The starting design is an antibody Fv that sits against its target, an (S)-ureidoglycine aminohydrolase cupin domain-containing protein from Pseudomonadota, mainly through its heavy-chain loops.

Target: MTDASVSDISGIVDFAVATPELTHSKPAPDRLLAGTPEQKTRNFFSDSTGQFFAGTWESTPGKWRVRYAESEFCHILRGQVHIEDERGNGRTFQTGDSFVVPAGFIGTWHVKVPTLKLYAIFEAASK

Starting design: VH: QVQLVQSGAEVKKPGASVKVSCKASGYTFRLYDMHWVRQAPGQGLEWMGYIDPDLGTGKYNEKFKGKATMTSDTSASTAYMELSSLRSDDTAVYYCARIIVMLQSFVYWGQGTTVTVSS VL: DIVMTQSPSTLSASVGDRVTITCKASQSILNKLAWYQQKPGKAPKLLISDATRLQSGVPSRFSGSGSGTEFTLTISSLQPDDFATYFCQQKFSYPWTFGQGTKLEIK

Backbone model:
């Protein structure tokens, strides 16, 4: 796309007008627990170090195992998800909710209804 | 810091097997797949597959199914790759490597293990 | 399997030269391409991810371009440390595949 200066207003990424590539995905078969979720990701921003990403993600209903090497901020724009840890303790998040899944989390995501979220992701790099 | 330390060089006869280890440190082992990549002498790189230490399952490049078996021991933060029924064309350097998830690219590599198969 | 074809296989150049290495994919891989540098006896080192993203700690004289089926790695002013073998790798679909390599030699 454009070679915009990061010190300039043109370097700000506006989700309303940007047109990132649409990526389709599914949970890996050996992590899928229920349903046939189909996911779409629009990644609007990736920083120059490859550690920070921001965009939108959507999924049809389903349940799958997750493990987080990254910390992820989520804001649910529409829908409902239930997240459980390995001990079976969980929380439900829905339209208007914001939360962070911290790096090191292992458990499950259960998308109850079609869900759309904003995300920001940070993955620490080690030398 | 992330480090991947592999077992030492091996010299084997045709028909034998070899098990290469890759000990990880500096991160939570269970959170990342461990990949294996081979490089025959004077040749390019070939992706062999990975082991998922969370599930204990792996994914193999079809070329190496039946030849390679990838396992892990999460309590030892160690991945293993065993090659069976060795032939001279299995002579190569074998690397373990870990990605950065969001980049899907190999940032961390072991030092390599040379496996030489000779009669 | 997606075949990655690099050209040239060997390239002779002098310090200060501008060098370009090309990688072609047998089908579209979008921007899902990485470039690696490998020196003799060493593991590969990531230079560029997603076709154009320079890895942290890699000198700015390295750059990548392209999308779809054709990609280039450019070294704007060759330094002595840059004499090595370079590989591209697609990460669009399994099995992940590498180009055959381009050996960059001192003239």
């Amino acid at each position: 796309m454009t070679d915009a200066s990061v010190s300039d207003i043109s370097g700000i990424v506006d989700f309303a007008v940007a047109t990132p590539e649409l990526t389709h995905s599914k949970p890996a078969p050996d992590r899928l627990l229920a349903g046939t979720p189909e996911q779409k990701t629009r990644n609007f921003f990736s920083d120059s170090t490859g550690q920070f990403f921001a965009g939108t993600w959507e999924s049809t209903p389903g349940k799958w195992r997750v493990r987080y090497a990254e910390s992820e901020f989520c804001h649910i724009l529409r829908g409902q998800v239930h997240i459980e840890d390995e001990r079976g303790n969980g929380r439900t998040f829905q339209t208007g909710d914001s939360f962070v899944v911290p790096a090191g989390f292992i458990g499950t995501w259960h998308v109850k209804v079609p869900t759309l979220k904003l995300y920001a992701i940070f993955e620490a790099a080690s030398k | 810091q992330v480090q991947l330390v592999q077992s030492g060089a091996e010299v084997k006869k045709p028909g034998a097997s070899v098990k290469v280890s890759c000990k990880a440190s500096g991160y939570t082992f269970r959170l990342y797949d461990m990949h294996w990549v081979r490089q025959a002498p004077g040749q390019g790189l070939e992706w062999m597959g990975y082991i998922d230490p969370d599930l204990g399952t792996g994914k193999y490049n079809e070329k190496f199914k039946g030849k390679a078996t990838m396992t892990s021991d999460t309590s030892a933060s160690t991945a293993y790759m065993e090659l069976s029924s060795l032939r001279s064309d299995d002579t190569a350097v074998y690397y373990c490597a870990r990605i950065i998830v969001m980049l899907q690219s190999f940032v961390y590599w072991g030092q390599g293990t040379t496996v030489t198969v000779s009669s | 399997d997606i075949v990655m074809t690099q050209s040239p296989s060997t390239l002779s150049a002098s310090v200060g030269d501008r060098v370009t290495i090309t990688c072609k994919a047998s089908q579209s891989i979008l921007n899902k391409l990485a470039w690696y540098q490998q020196k003799p006896g060493k593991a590969p080192k990531l230079l560029i991810s997603d076709a154009t993203r320079l890895q942290s700690g890699v000198p700015s004289r390295f750059s990548g371009s392209g999308s779809g089926t054709e990609f280039t790695l450019t070294i704007s002013s060759l330094q002595p440390d840059d004499f090595a073998t370079y590989f591209c790798q697609q990460k669009f679909s399994y099995p992940w595949t590498f180009g055959q390599g381009t050996k960059l030699e001192i003239k």

Binder residues carry H: or L: for the heavy or light chain, target residues carry no prefix, and numbering is sequential along each chain. CDR-H1 lies against Arg67, Ala69 and Ile106, CDR-H2 faces Arg31, Arg65 and Arg67, and CDR-H3 reaches Phe53, Ile121 and Glu123. All structures and binding effects here are computed and would need experimental confirmation.

## Mutant 1

Histidine in place of H:Tyr32, with glutamate in place of H:Asp54, is predicted to hurt binding badly. The CDR-H1 tyrosine rests on Ala69 and hydrogen-bonds to Glu123, while the CDR-H2 aspartate pairs with Arg31 and Arg65. The mutant cannot be placed reliably, and the two effects cannot be separated.

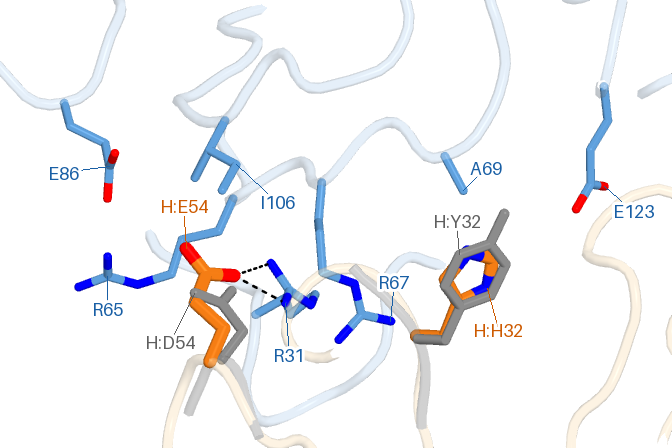
Histidine at H:32 and glutamate at H:54 (orange, old side chains gray), with target Arg31, Arg65, Ala69 and Glu123 (blue). Here and below, any dashes link polar atoms that lie close in one sampled model; the text follows the consensus of the predictions, so the two can differ.

## Mutant 2

Tyrosine in place of H:Asp52 brings a large predicted loss in complex formation. This CDR-H2 aspartate forms salt bridges with Arg31 and Arg67. The new arrangement is uncertain, but a bulky neutral ring probably cannot replace that charge pairing.

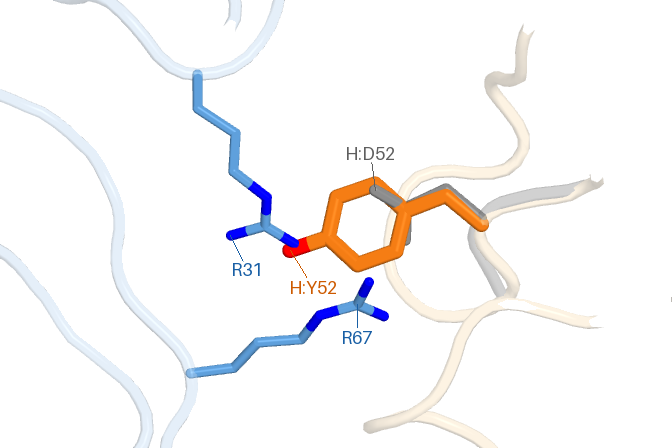
Tyrosine at H:52, laid onto the earlier design's pose, with Arg31 and Arg67.

## Mutant 3

Taken together, arginine in place of H:Leu31 and tryptophan in place of L:Arg53 are computed to disfavor binding strongly. The CDR-H1 leucine nestles against Gly104 and Ile106, and the original CDR-L2 arginine hydrogen-bonds to the Asp47 backbone. No dependable geometry emerges. Positive charge near Arg67 may be unwelcome, but either substitution could be responsible.

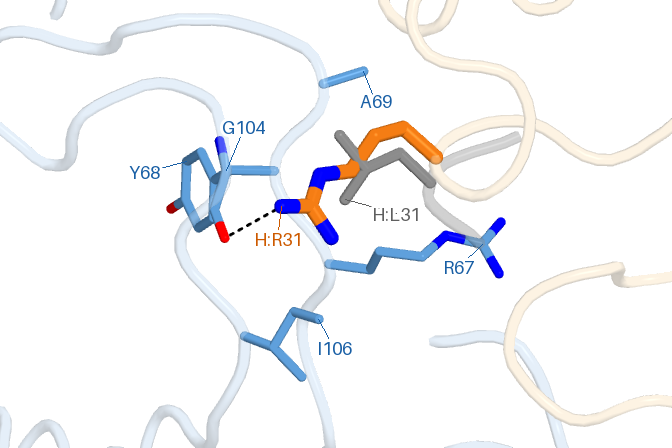
Arginine at H:31, with Arg67, Gly104 and Ile106.

## Mutant 4

With glutamine in place of H:Leu31, predicted binding is greatly diminished. The new contacts are unresolved, but a polar amide plausibly suits the surface at Gly104 and Ile106 less well than leucine's hydrocarbon.

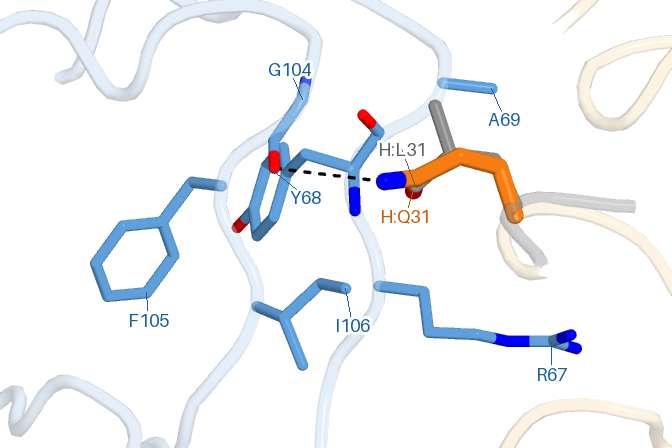
Glutamine at H:31, with Ala69, Gly104 and Ile106.

## Mutant 5

Modelled binding with isoleucine in place of H:Arg30 is stronger. Both CDR-H1 residues touch Ile106 and hydrogen-bond through their backbone to Arg67. Isoleucine gives up a salt bridge to Glu86 but removes a positive charge beside Arg65, and that relief probably outweighs the cost. Nearby, H:Leu31 gains contact with Ala69, while H:Tyr32 loses its bond to Glu123. This becomes the best design so far.

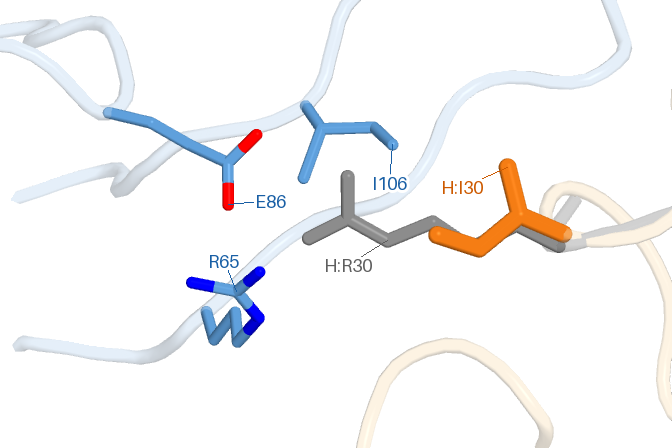
Isoleucine at H:30, with Arg65, Glu86 and Ile106.

## Mutant 6

For tryptophan in place of H:Leu31, we would expect far weaker binding than in the best design so far. Leucine fits against Ala69, Gly104 and Ile106, whereas this mutant finds no convincing placement. The indole is probably too large, suggesting that hydrophobicity alone is insufficient.

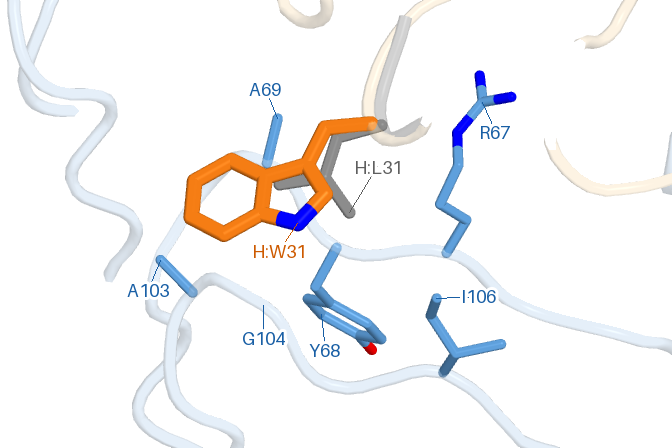
Tryptophan at H:31, with Ala69, Gly104 and Ile106.

## Mutant 7

Serine in place of L:Asn31, with leucine in place of L:Arg53, is predicted to help binding greatly. In CDR-L1, asparagine has no lasting partner, whereas serine hydrogen-bonds to Glu21 through both backbone and hydroxyl. In CDR-L2, leucine leans on Ser48, replacing arginine's contacts with Ser46, Asp47 and Gly50. H:Tyr32 also regains its bond to Glu123. The credit cannot be divided, and both substitutions carry forward.

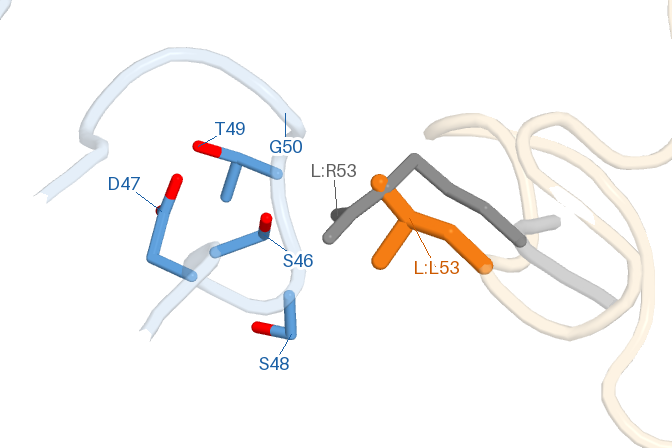
Leucine at L:53, with Ser46, Asp47, Ser48 and Gly50.

## Mutant 8

Serine in place of L:Leu30 means a computed loss in binding. The CDR-L1 leucine lies against Glu21, and serine hydrogen-bonds to it instead. A polar bond that competes with water may be worth less than the packing it replaces.

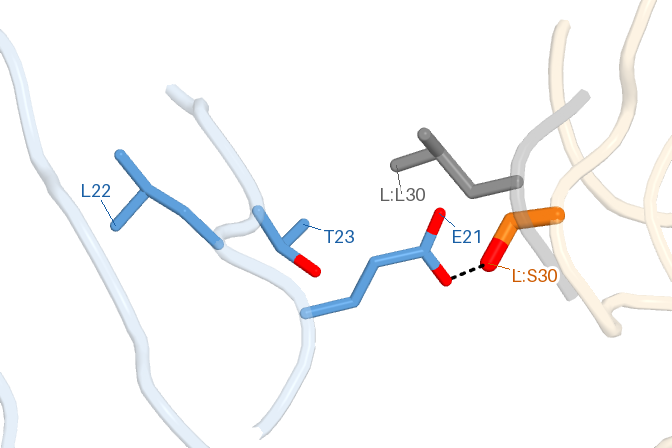
Serine at L:30, with Glu21, Leu22 and Thr23.

## Mutant 9

On its own, leucine in place of L:Gln55 is predicted to favor binding. The CDR-L2 glutamine makes no persistent contact, and leucine only grazes Ser48, Thr49 and Gly50. The benefit may be indirect, through CDR-H3: H:Ile100 now meets Gly50, H:Met102 reaches Tyr119, and H:Val101 shifts its packing from Glu123 to Glu70. The substitution is kept.

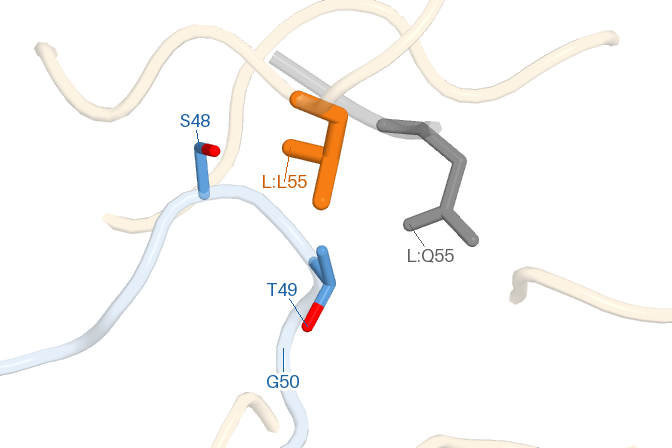
Leucine at L:55, with Ser48, Thr49 and Gly50.

## Mutant 10

With leucine in place of H:Asp54 and arginine back in place of L:Leu53, modelled binding is diminished. H:Leu54 trades salt bridges to Arg31 and Arg65 for contact with Ile106. L:Arg53 hydrogen-bonds to the Ser46 backbone, where leucine only brushes the surface, and H:Ile100 leaves Gly50. This mutant alone cannot show which substitution is costly.

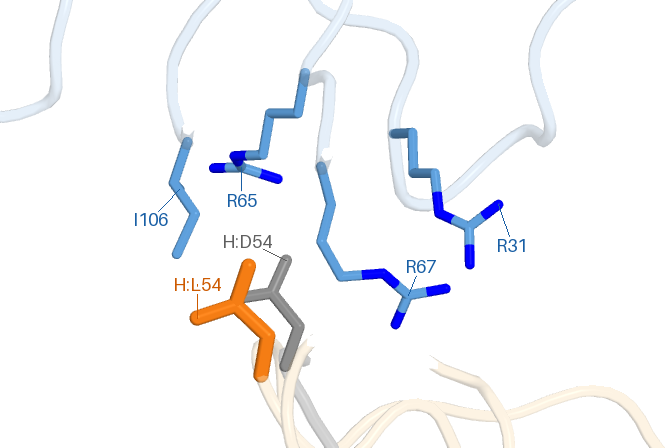
Leucine at H:54, with Arg31, Arg65, Arg67 and Ile106.

## Mutant 11

Predicted binding with valine in place of H:Leu31 and glutamine in place of H:Pro53 is weaker. The shorter valine keeps the backbone bond to Arg67 and lies along Arg67, Tyr68 and Ala69, but loses Gly104 and Ile106. In CDR-H2, glutamine, like proline, scarcely reaches Arg67. Lost packing or a loop loosened without proline could be responsible.

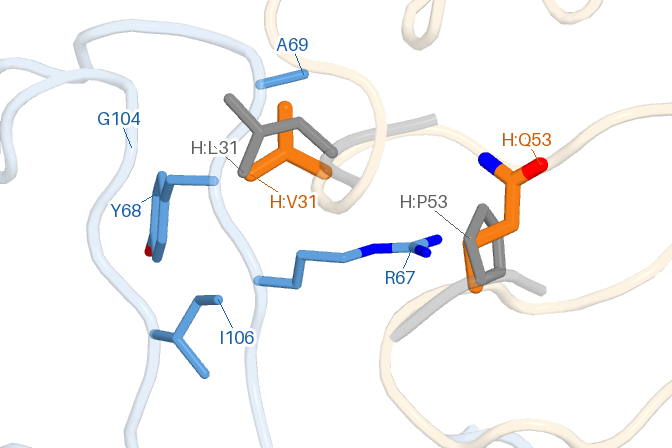
Valine at H:31 and glutamine at H:53, with Arg67, Tyr68, Ala69 and Ile106.

## Mutant 12

For glutamine in place of both H:Asp33 and H:Met102, we would expect far weaker binding than in the best design so far. The CDR-H1 aspartate pairs with Arg67, and the CDR-H3 methionine sits among Phe53, Tyr119 and Ile121. The mutant's position is unresolved, and losing either the charge or the hydrophobic fit could matter.

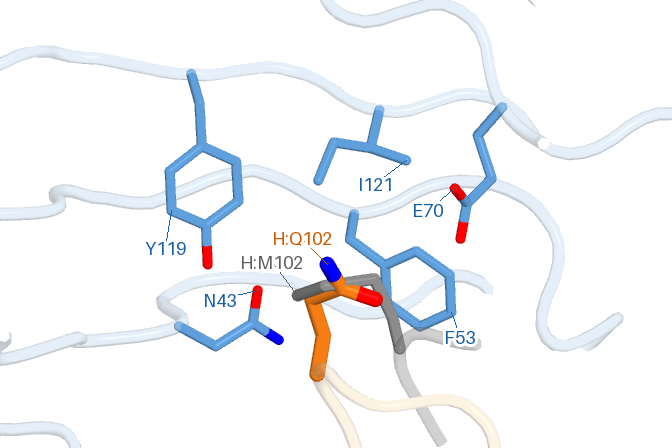
Glutamine at H:102, with Phe53, Tyr119 and Ile121.

## Mutant 13

Glutamine in place of H:Tyr27, with glutamate in place of H:Tyr32, is predicted to hurt binding. Both lie in CDR-H1, where H:27 has little target contact either way. H:Glu32 loses tyrosine's hold on Ala69 and Glu123, and the salt bridge from H:Arg98 to Glu123 also disappears. Repulsion between the glutamates may contribute, though neither substitution is tested alone.

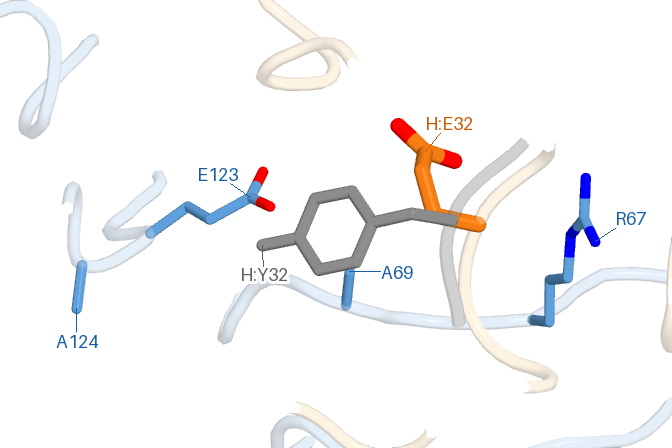
Glutamate at H:32, with Arg67, Ala69 and Glu123.

## Mutant 14

Glycine in place of H:Ile99 makes essentially no difference to computed binding. This CDR-H3 isoleucine only skims Glu123, and glycine has no regular partner, so the side chain apparently contributes little. Isoleucine stays.

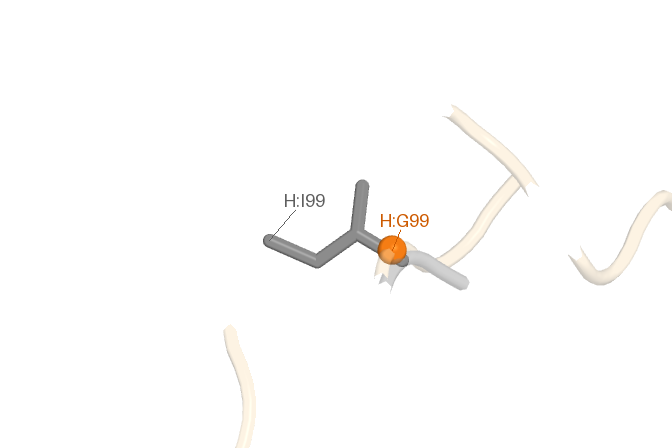
Glycine at H:99, with no target residue near enough to draw.

## Mutant 15

Taken alone, leucine in place of H:Asp54 is predicted to be roughly neutral for binding. The salt bridges to Arg31 and Arg65 go, but leucine meets Ile106 and H:Asp33 picks up Arg31, which may compensate. Aspartate is retained. The comparison points to L:Arg53 as the likelier liability in mutant 10.

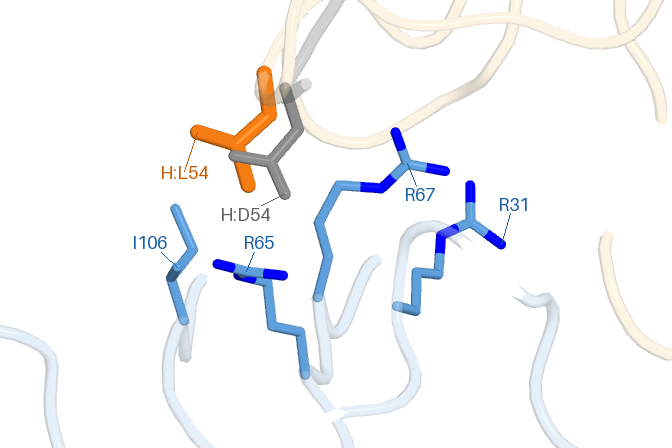
Leucine at H:54, with Arg31, Arg65, Arg67 and Ile106.

## Mutant 16

With phenylalanine in place of H:Leu103 and tyrosine in place of L:Leu54, predicted binding is sharply diminished. In CDR-H3, phenylalanine keeps Phe53 and adds Ser46. In CDR-L2, tyrosine exchanges a glancing contact with Ser48 for packing against Asp3. H:Ile100 loses Gly50 and H:Val101 loses Glu70, so added bulk may displace CDR-H3, but the contacts do not explain so large a loss.

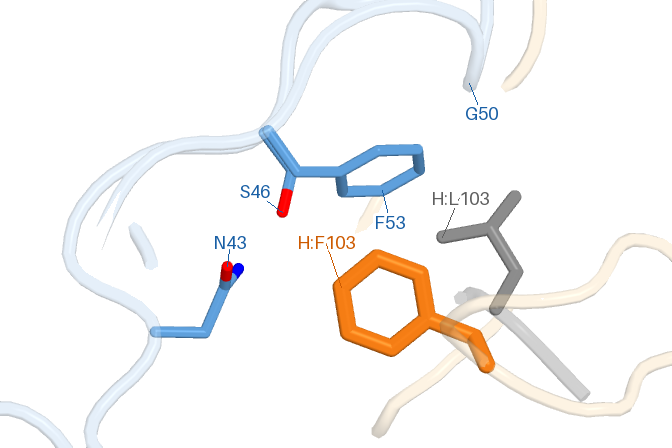
Phenylalanine at H:103, with Ser46, Gly50 and Phe53.

## The resulting design

The best design overall is mutant 9, predicted to bind far more strongly than the start. It carries H:Ile30, L:Ser31, L:Leu53 and L:Leu55.

Final design: VH: QVQLVQSGAEVKKPGASVKVSCKASGYTFILYDMHWVRQAPGQGLEWMGYIDPDLGTGKYNEKFKGKATMTSDTSASTAYMELSSLRSDDTAVYYCARIIVMLQSFVYWGQGTTVTVSS VL: DIVMTQSPSTLSASVGDRVTITCKASQSILSKLAWYQQKPGKAPKLLISDATLLLSGVPSRFSGSGSGTEFTLTISSLQPDDFATYFCQQKFSYPWTFGQGTKLEIK

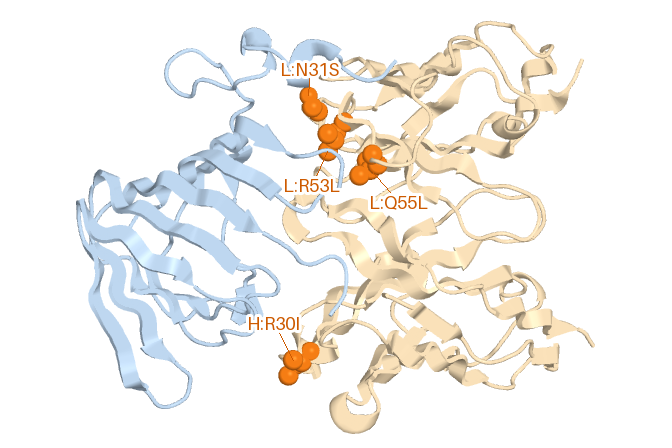
The whole complex, with the target pale blue, the binder pale orange and side chains that differ from the start as orange spheres.

The predictions favor a binder that meets Arg31 and Arg67 with carboxylates, at H:Asp52 and probably H:Asp33, while H:54 also accepts leucine. They favor medium-sized aliphatic residues at H:30 and H:31, and disfavor arginine at the first and glutamine or tryptophan at the second. On the less direct evidence of paired substitutions, they favor H:Tyr32 bonding to Glu123, and the nonpolar H:Met102 and H:Leu103 covering the patch around Phe53.

In the light chain, the preferred arrangement combines leucine at L:30 with a small hydrogen-bond donor at L:31, both facing Glu21, and places leucines at L:53 and L:55 beside the Ser48 loop. The predictions argue against arginine at L:53, against adding aromatic bulk at H:103 and L:54 together, and against trading the packing of L:Leu30 for a hydrogen bond.